Side-chain replacements in a minibinder against a Yip1 domain-containing protein

The target, a Yip1 domain-containing protein from Aquificota: MIKVVLKLLFKPGEYWEEYLSLENSGWKYLIKYGLTLALIGPVLSFFSLKLQEGYSDIDALVYSVTTYFMDIATVIVFSFITSRFLKVDFSLLMKIYVGVNFPIWLSDIVDIYQPLRFLSNIGLLYSFYILWSGLGFIKQKDKFIWTALIHLVLYVSNATISELIATSPLVKKVLQNFN

The starting binder, 66 residues long: DPPALAKEFSPAQLRFYARALDDAQEKILEDGDVDAFFRYMFLVFGLRLKYGKPAAATVRAIGREL

Folding the sequences together gives this model.
């Protein structure tokens, strides 16, 4: 796992062919890399919210669980939308987009310490470079501007919907029934 | 220990953000107000860009206490 992540991050132009050959299915990439790496942010933010921002256990948990599932859902939605837009196999785009998210998910390490949390924006910026490189490998570089727009729109939508769900009166009402 | 993010804002700013986010969310969830959705989105994303992923929820929680 670690070698794959580092090679794609630091040598994407050279590594795409090998990276995409590691598994048959985009779902295997989501399970192997997505379910694990997407946990970094939620786990670290859970503790940071409690220790530095004064969140209750339940509020921090709700926020962390919501953001985790929204990150996974975003991979699926992106892969579907871009497969229809680019007329490229869904599974191939899922493999690529899991890799595009590596810098985003790893940059979530800074969530542990509030003064450094803005540095996660570097992960987002770098994800556009990985996307550009991946589209180049599948000979879709001419579609980069539109595909990058989809990536950005989904990133912003993920943030907005996560916040709406995590702070929803309906979610709080359901949780009160179990207290 | 006061919340770390509270040091970046005045009390008036915290109250503003909390009220703005609460009002927009209410209109989104109860009325399906599209304009409220975009206001909420820009506030959330703007705070997130500058202060990190949980910034909107944190600013909102602090501002509600004021």
């Amino acid at each position: 796992m670690i070698k794959v992540v580092l090679k794609l991050l630091f040598k994407p132009g050279e590594y795409w062919e090998e990276y995409l050959s590691l598994e048959n299915s985009g779902w295997k990439y989501l399970i192997k890399y997505g379910l694990t790496l997407a946990l970094i942010g939620p786990v670290l933010s859970f503790f940071s919210l409690k220790l530095q921002e004064g969140y209750s256990d339940i509020d921090a948990l709700v926020y962390s669980v919501t953001t985790y599932f929204m990150d996974i859902a975003t991979v699926i939605v992106f892969s579907f939308i871009t497969s229809r837009f680019l007329k490229v196999d869904f599974s191939l785009l899922m493999k690529i987009y899991v890799g595009v998210n590596f810098p985003i998910w790893l940059s979530d390490i800074v969530d542990i310490y509030q003064p450094l949390r803005f540095l996660s924006n570097i992960g987002l910026l770098y994800s556009f470079y990985i996307l550009w490189s991946g589209l180049g490998f599948i000979k879709q570089k001419d579609k980069f501007i539109w595909t990058a727009l989809i990536h950005l729109v989904l990133y912003v939508s993920n943030a907005t919907i996560s916040e709406l769900i995590a702070t929803s009166p309906l979610v709080k009402k359901v949780l009160q029934n179990f207290n | 220990d006061p919340p770390a993010l509270a040091k970046e804002f005045s009390p008036a700013q915290l109250r503003f953000y909390a009220r703005a986010l609460d009002d927009a969310q209410e209109k989104i969830l109860e009325d399906g107000d599209v304009d409220a959705f975009f206001r909420y989105m820009f506030l959330v994303f703007g705070l997130r860009l500058k202060y990190g992923k949980p910034a909107a929820a944190t600013v909102r929680a602090i501002g509600r206490e004021l």

The site is largely helical. The binder's second and third helices lie against the target stretch from Tyr155 to Thr167, its amino terminus meets target Gln52, Glu53 and Gln114, and its fourth helix reaches target Tyr55 and Tyr63. All structures and binding outcomes here are computed predictions, with no measurements behind them.

The first round makes the replacement L5M in the binder's first helix, where the backbone of Leu5 hydrogen-bonds to target Glu53. When L5M is introduced into the starting design, predicted binding is weakened. Met5 holds no steady contact, and binder Pro3 also leaves Glu53, suggesting a loosened amino terminus.

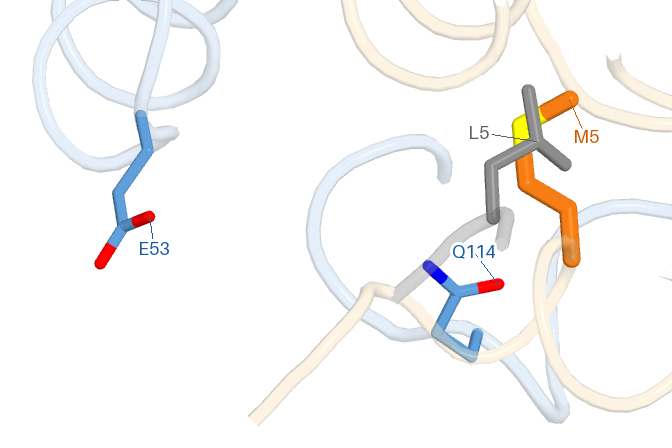
L5M near target Glu53 and Gln114, with the old side chain gray, the new one orange and target residues blue. Dashes in these pictures mark polar contacts in a single prediction; the text goes by what most predictions agree on, which may be fewer bonds.

The next round tries P3K/L29V/M41H. Binder Pro3 rests on target Glu53, Leu29 grazes Ser168 and Pro169, and Met41 lies against Val156 and Thr160. Predicted binding strength seems far lower than for the running best, still the starting design. The variant cannot be placed reliably on the target. A polar histidine may suit the Val156 surface poorly, but the three effects cannot be separated.

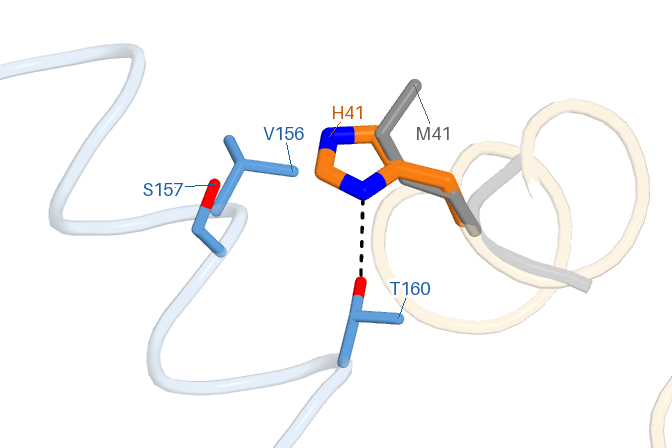
M41H beside target Val156, Ser157 and Thr160.

L29R alone changes the second-helix leucine that skims target Ser168 and Pro169. Computed affinity decreases sharply relative to the running best, and no dependable binding arrangement emerges. A long, charged side chain may be hard to accommodate here, although the leucine's faint contacts explain little.

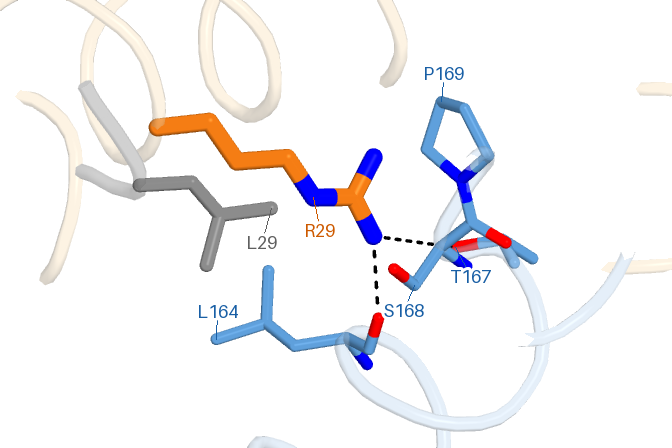
L29R with target Leu164, Thr167, Ser168 and Pro169.

In L49Y/K53H/R60Y, the original binder residues all make polar contacts: the Leu49 backbone with target Asn121, Lys53 with Tyr63 and, by a salt bridge, Asp108, and Arg60 with Thr167. Relative to the running best, the combination weakens the predicted association. The new rings pack against Asn121, Tyr63 and Thr167, respectively, but the salt bridge and the Thr167 hydrogen bond disappear. Ring packing perhaps compensates poorly for those interactions.

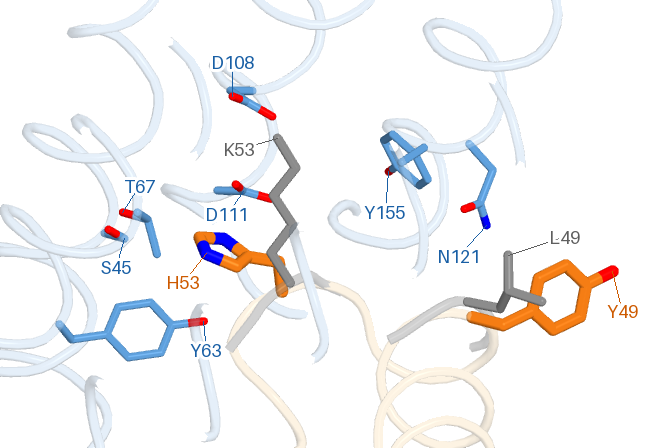
K53H and L49Y among target residues including Tyr63, Asp108 and Asn121.

Y51G removes a third-helix side chain that only brushes target Gln114 and Arg117. When it is introduced into the running best, modelled binding is weakened. Gly51 stays marginally in touch with Arg117 and Phe118, while binder Ala4 loses its packing on Gln114. The tyrosine may support the local structure, which flexible glycine would do less well.

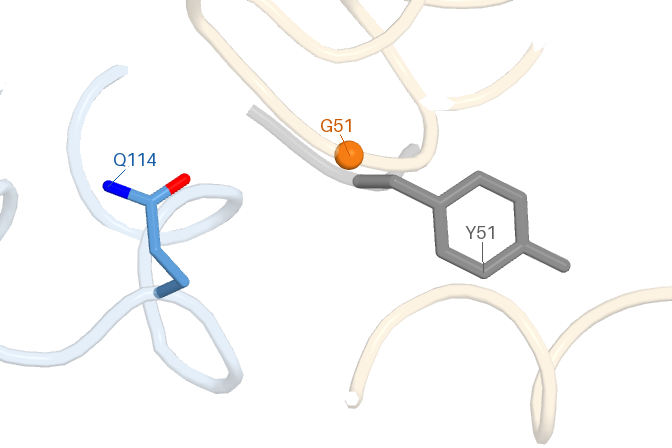
Y51G beside target Gln114.

I28T alters a second-helix residue that packs against target Leu164. Predicted binding strength seems lower than for the running best. The variant's position on the target is uncertain, but the smaller, more polar threonine plausibly makes a poorer partner for leucine.

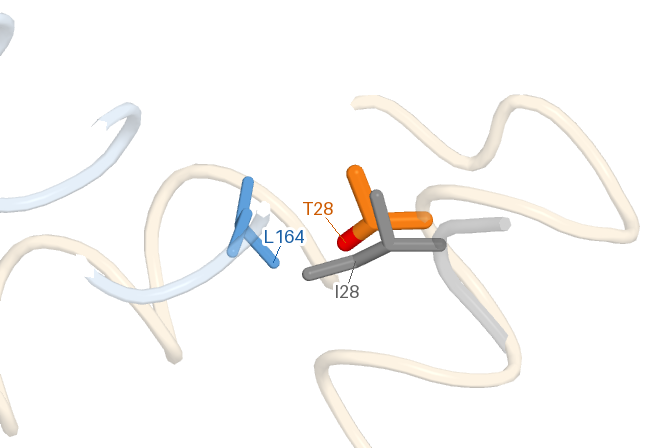
I28T beside target Leu164.

P3V/R60G changes the binder proline lying on target Glu53 and the arginine that hydrogen-bonds to Thr167. Expected affinity decreases relative to the running best. Val3 packs on target Leu51 instead, and Gly60 makes no lasting contact. Either the shifted terminus or the missing arginine could be responsible.

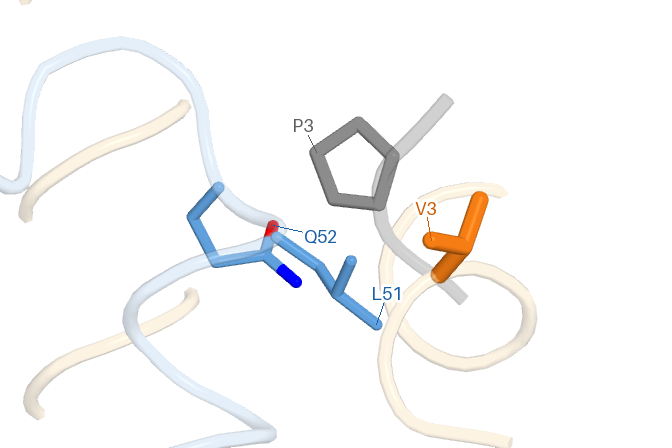
P3V near target Leu51 and Gln52, with the old binder laid onto the new pose.

P2S replaces a proline in the binder's opening loop, at the fringe of target Gln52. Relative to the running best, it weakens the computed association, and the complex cannot be modelled with confidence. So slight a contact does not explain the result, though proline may help by stiffening the terminus.

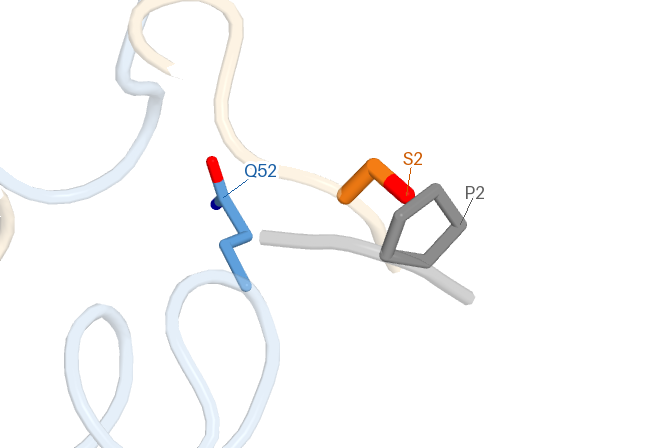
P2S near target Gln52, with the variant laid onto the earlier design's pose.

G52L adds a side chain in the loop after the binder's third helix, where Gly52 just reaches target Arg117. When it is introduced into the running best, predicted binding is greatly weakened. No reliable placement is found. The turn may need a backbone shape that glycine adopts easily, or it may lack room for leucine.

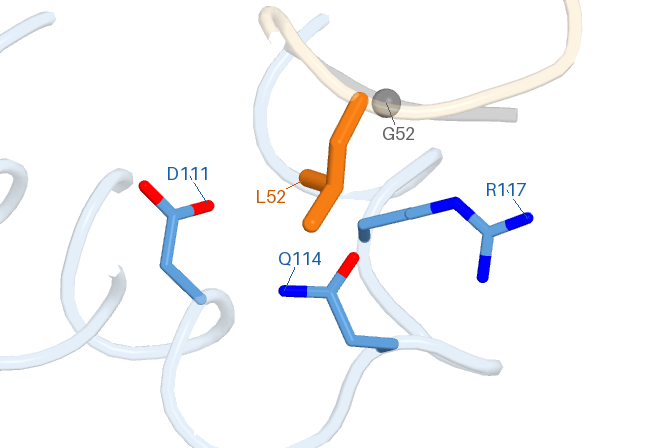
G52L with target Asp111, Gln114 and Arg117.

A4V enlarges binder Ala4, which packs on target Gln114 and hydrogen-bonds through its backbone to Gln52 and Glu53. Predicted binding strength seems level with the running best. Val4 keeps these contacts and adds packing on Gln52 and Pro115, so the larger group apparently fits without much benefit. The starting design remains the running best.

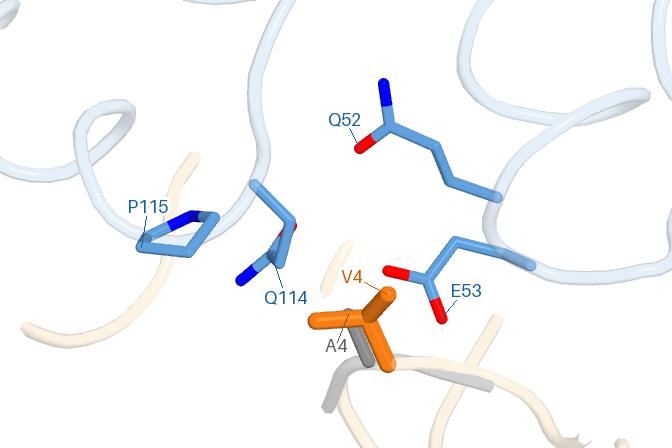
A4V among target Gln52, Glu53, Gln114 and Pro115.

A61R changes a fourth-helix alanine that has no regular contact with the target. Computed affinity increases relative to the running best. Arg61 forms a salt bridge with target Asp59, hydrogen-bonds to the Gly54 backbone and lies against Tyr55. Its length probably lets it reach partners inaccessible to alanine, and its charge complements the aspartate. This variant becomes the running best.

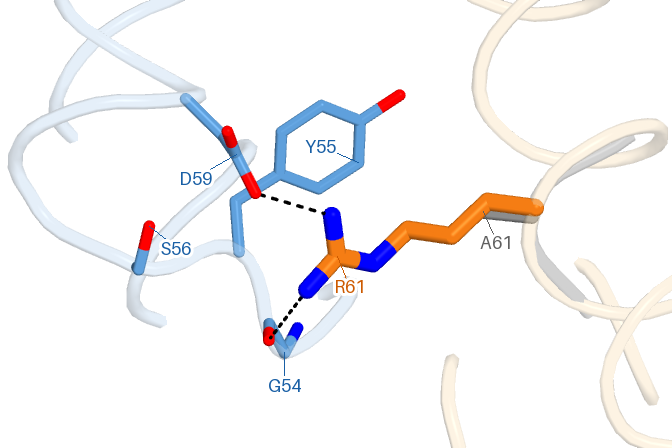
A61R with target Gly54, Tyr55, Ser56 and Asp59.

The next round applies A4V/F45D. Binder Ala4 now packs on target Gln52 while keeping its backbone bonds, and Phe45 lies on Tyr155 and Val156. Relative to the running best, the pair strengthens the predicted association. Val4 adds packing on Gln114, and Asp45 stays against Val156 while hydrogen-bonding to Thr160. Nearby, binder Arg48 gains a bond to the Tyr155 backbone. The earlier neutrality of A4V hints that the aspartate matters, but the background differs and F45D is never tested alone. Both replacements are carried forward.

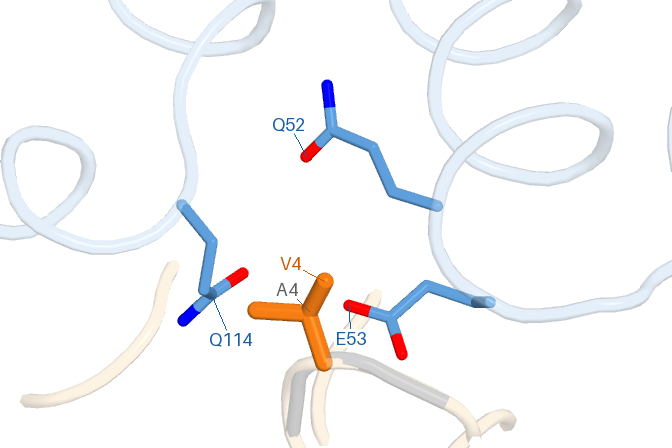
A4V with target Gln52, Glu53 and Gln114.

L5M returns in this new setting, where binder Leu5 packs on target Gln114 as well as bonding to Glu53. When it is introduced into the running best, modelled binding is weakened. Met5 keeps both contacts and adds packing on Glu53, but binder Arg60 loses a salt bridge to Glu163 and Arg48 its bond to the Tyr155 backbone. The cost may therefore arise away from the replacement.

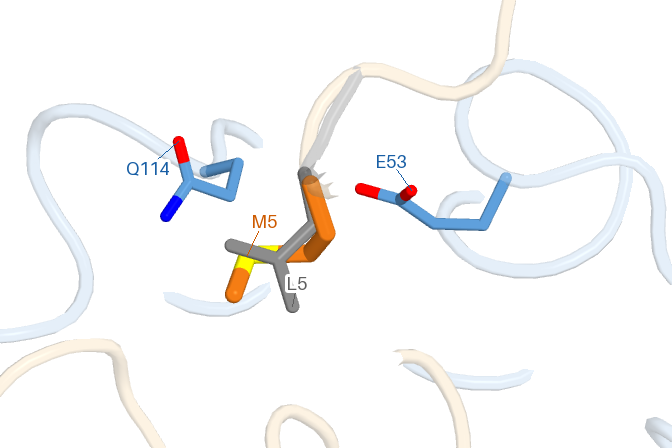
L5M beside target Glu53 and Gln114.

A56M enlarges a fourth-helix alanine in marginal contact with target Glu163. Predicted binding strength seems much lower than for the running best. Met56 comes no more firmly into contact, while binder Gln25 and Arg48 lose their bonds to the target backbone. The added bulk may disturb how the helices sit.

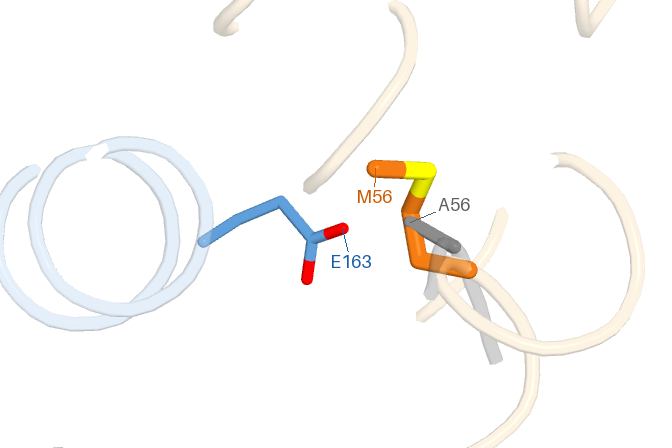
A56M near target Glu163.

M41F changes the third-helix methionine lying against target Val156 and Thr160. Expected affinity roughly matches the running best, which is retained. Phe41 covers the same residues, suggesting that either large nonpolar side chain serves.

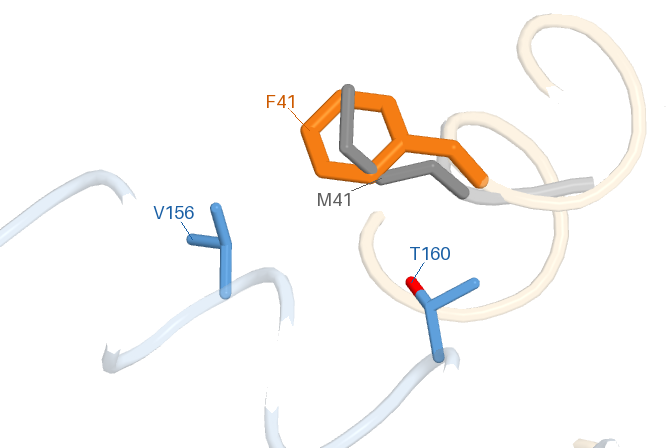
M41F with target Val156 and Thr160.

F37Y/R48G/L49F alters the third helix again. Binder Phe37 packs on target Thr160 and Leu164, Arg48 bonds to Tyr155 and packs on it and Ala159, and the Leu49 backbone bonds to Asn121. Relative to the running best, the set leaves the predicted association essentially unaltered. Tyr37 keeps only Thr160, Gly48 loses contact, and Phe49 adds packing on Asn121. Gains may offset losses, or Arg48 may matter less than its contacts imply. The set is not kept.

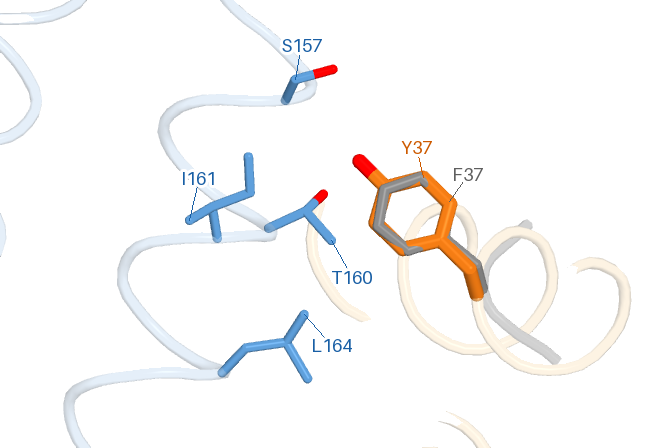
F37Y among target Ser157, Thr160, Ile161 and Leu164.

In L5M/K7R/K53R, binder Leu5 starts against target Glu53 and Gln114, and Lys7 has no steady partner. Lys53 now forms a salt bridge with Asp71, packs on Thr67 and bonds through its backbone to Tyr63. When the three are introduced into the running best, predicted binding is improved. Met5 adds packing on Glu53, Arg7 remains unengaged, and Arg53 preserves the lysine's contacts while adding a hydrogen bond to Asn158. Since L5M alone is unfavorable, the broader bonding reach of Arg53 is a plausible explanation, though it is not isolated. All three are carried forward.

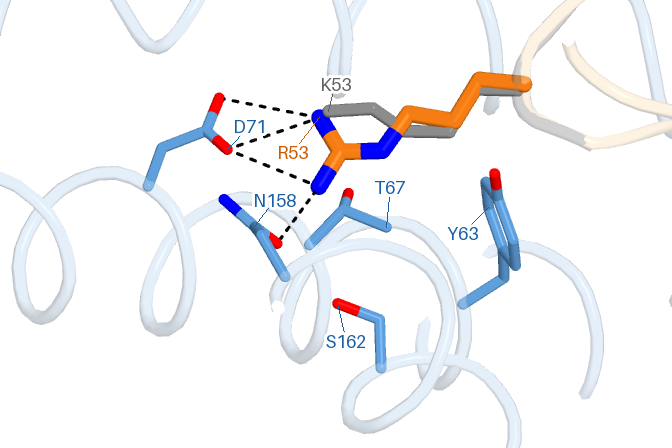
K53R with target Tyr63, Thr67, Asp71, Asn158 and Ser162.

P3N/Y40W/P54I changes binder Pro3, on target Glu53; Tyr40, on Thr160, Glu163 and Leu164; and Pro54, on Leu49, Tyr63 and Arg117. Predicted binding strength seems far lower than for the running best. Trp40 stays near the tyrosine's partners, but Asn3 loses contact, Ile54 shifts toward target Ser45 and Ser48, and binder Val4 loses its backbone bonds to Gln52 and Glu53. The binder appears to sit differently, with no single replacement clearly responsible.

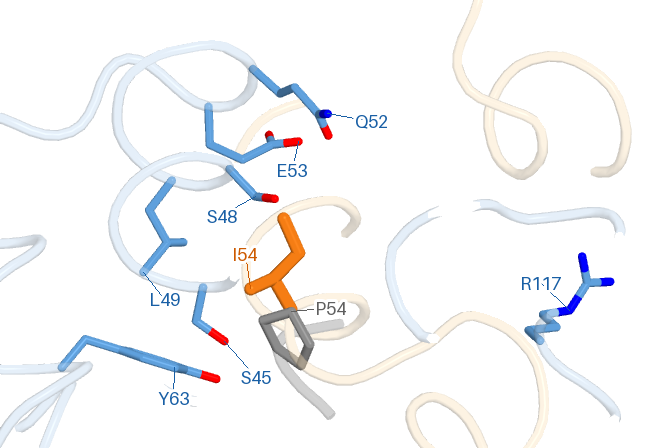
P54I among target residues including Ser45, Ser48, Leu49, Tyr63 and Arg117.

The best design overall carries A4V/L5M/K7R/F45D/K53R/A61R. Its interface is modelled with confidence, and it is predicted to bind far better than the starting design.

Its sequence: DPPVMAREFSPAQLRFYARALDDAQEKILEDGDVDAFFRYMFLVDGLRLKYGRPAAATVRRIGREL

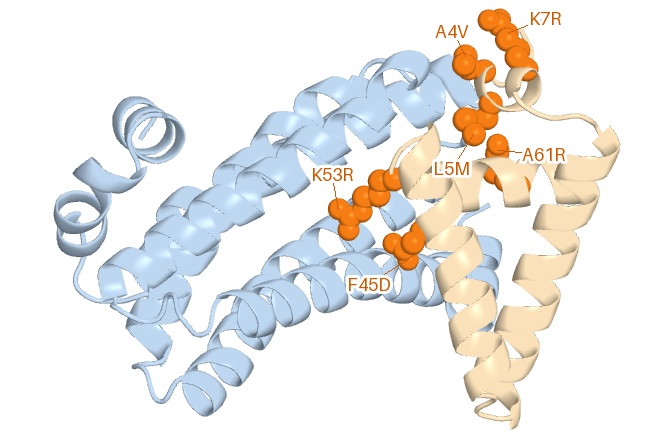
The whole final complex, with the target pale blue, the binder pale orange and the side chains that differ from the start as orange spheres.

Against this target, the predictions favor long, positively charged side chains within reach of its acidic residues: binder Arg61 at Asp59, the clearest single gain, and, on less direct evidence, Arg53 at Asp71 and Arg60 at Glu163. Along the target surface from Val156 to Leu164, they favor nonpolar packing from binder Ile28, Phe37, Tyr40, Val44 and methionine or phenylalanine at 41, with room for Asp45 to hydrogen-bond to Thr160. At the binder's amino terminus, they favor alanine or valine at 4 and intact backbone bonds to target Gln52 and Glu53.

The predictions also favor keeping binder Pro2, Leu29, Tyr51, Gly52 and Ala56, although these touch the target only lightly. The changes to avoid most are added bulk at 52 or 56 and arginine at 29. Replacing Pro3 or Pro54 also warrants caution, though both are changed only in combinations.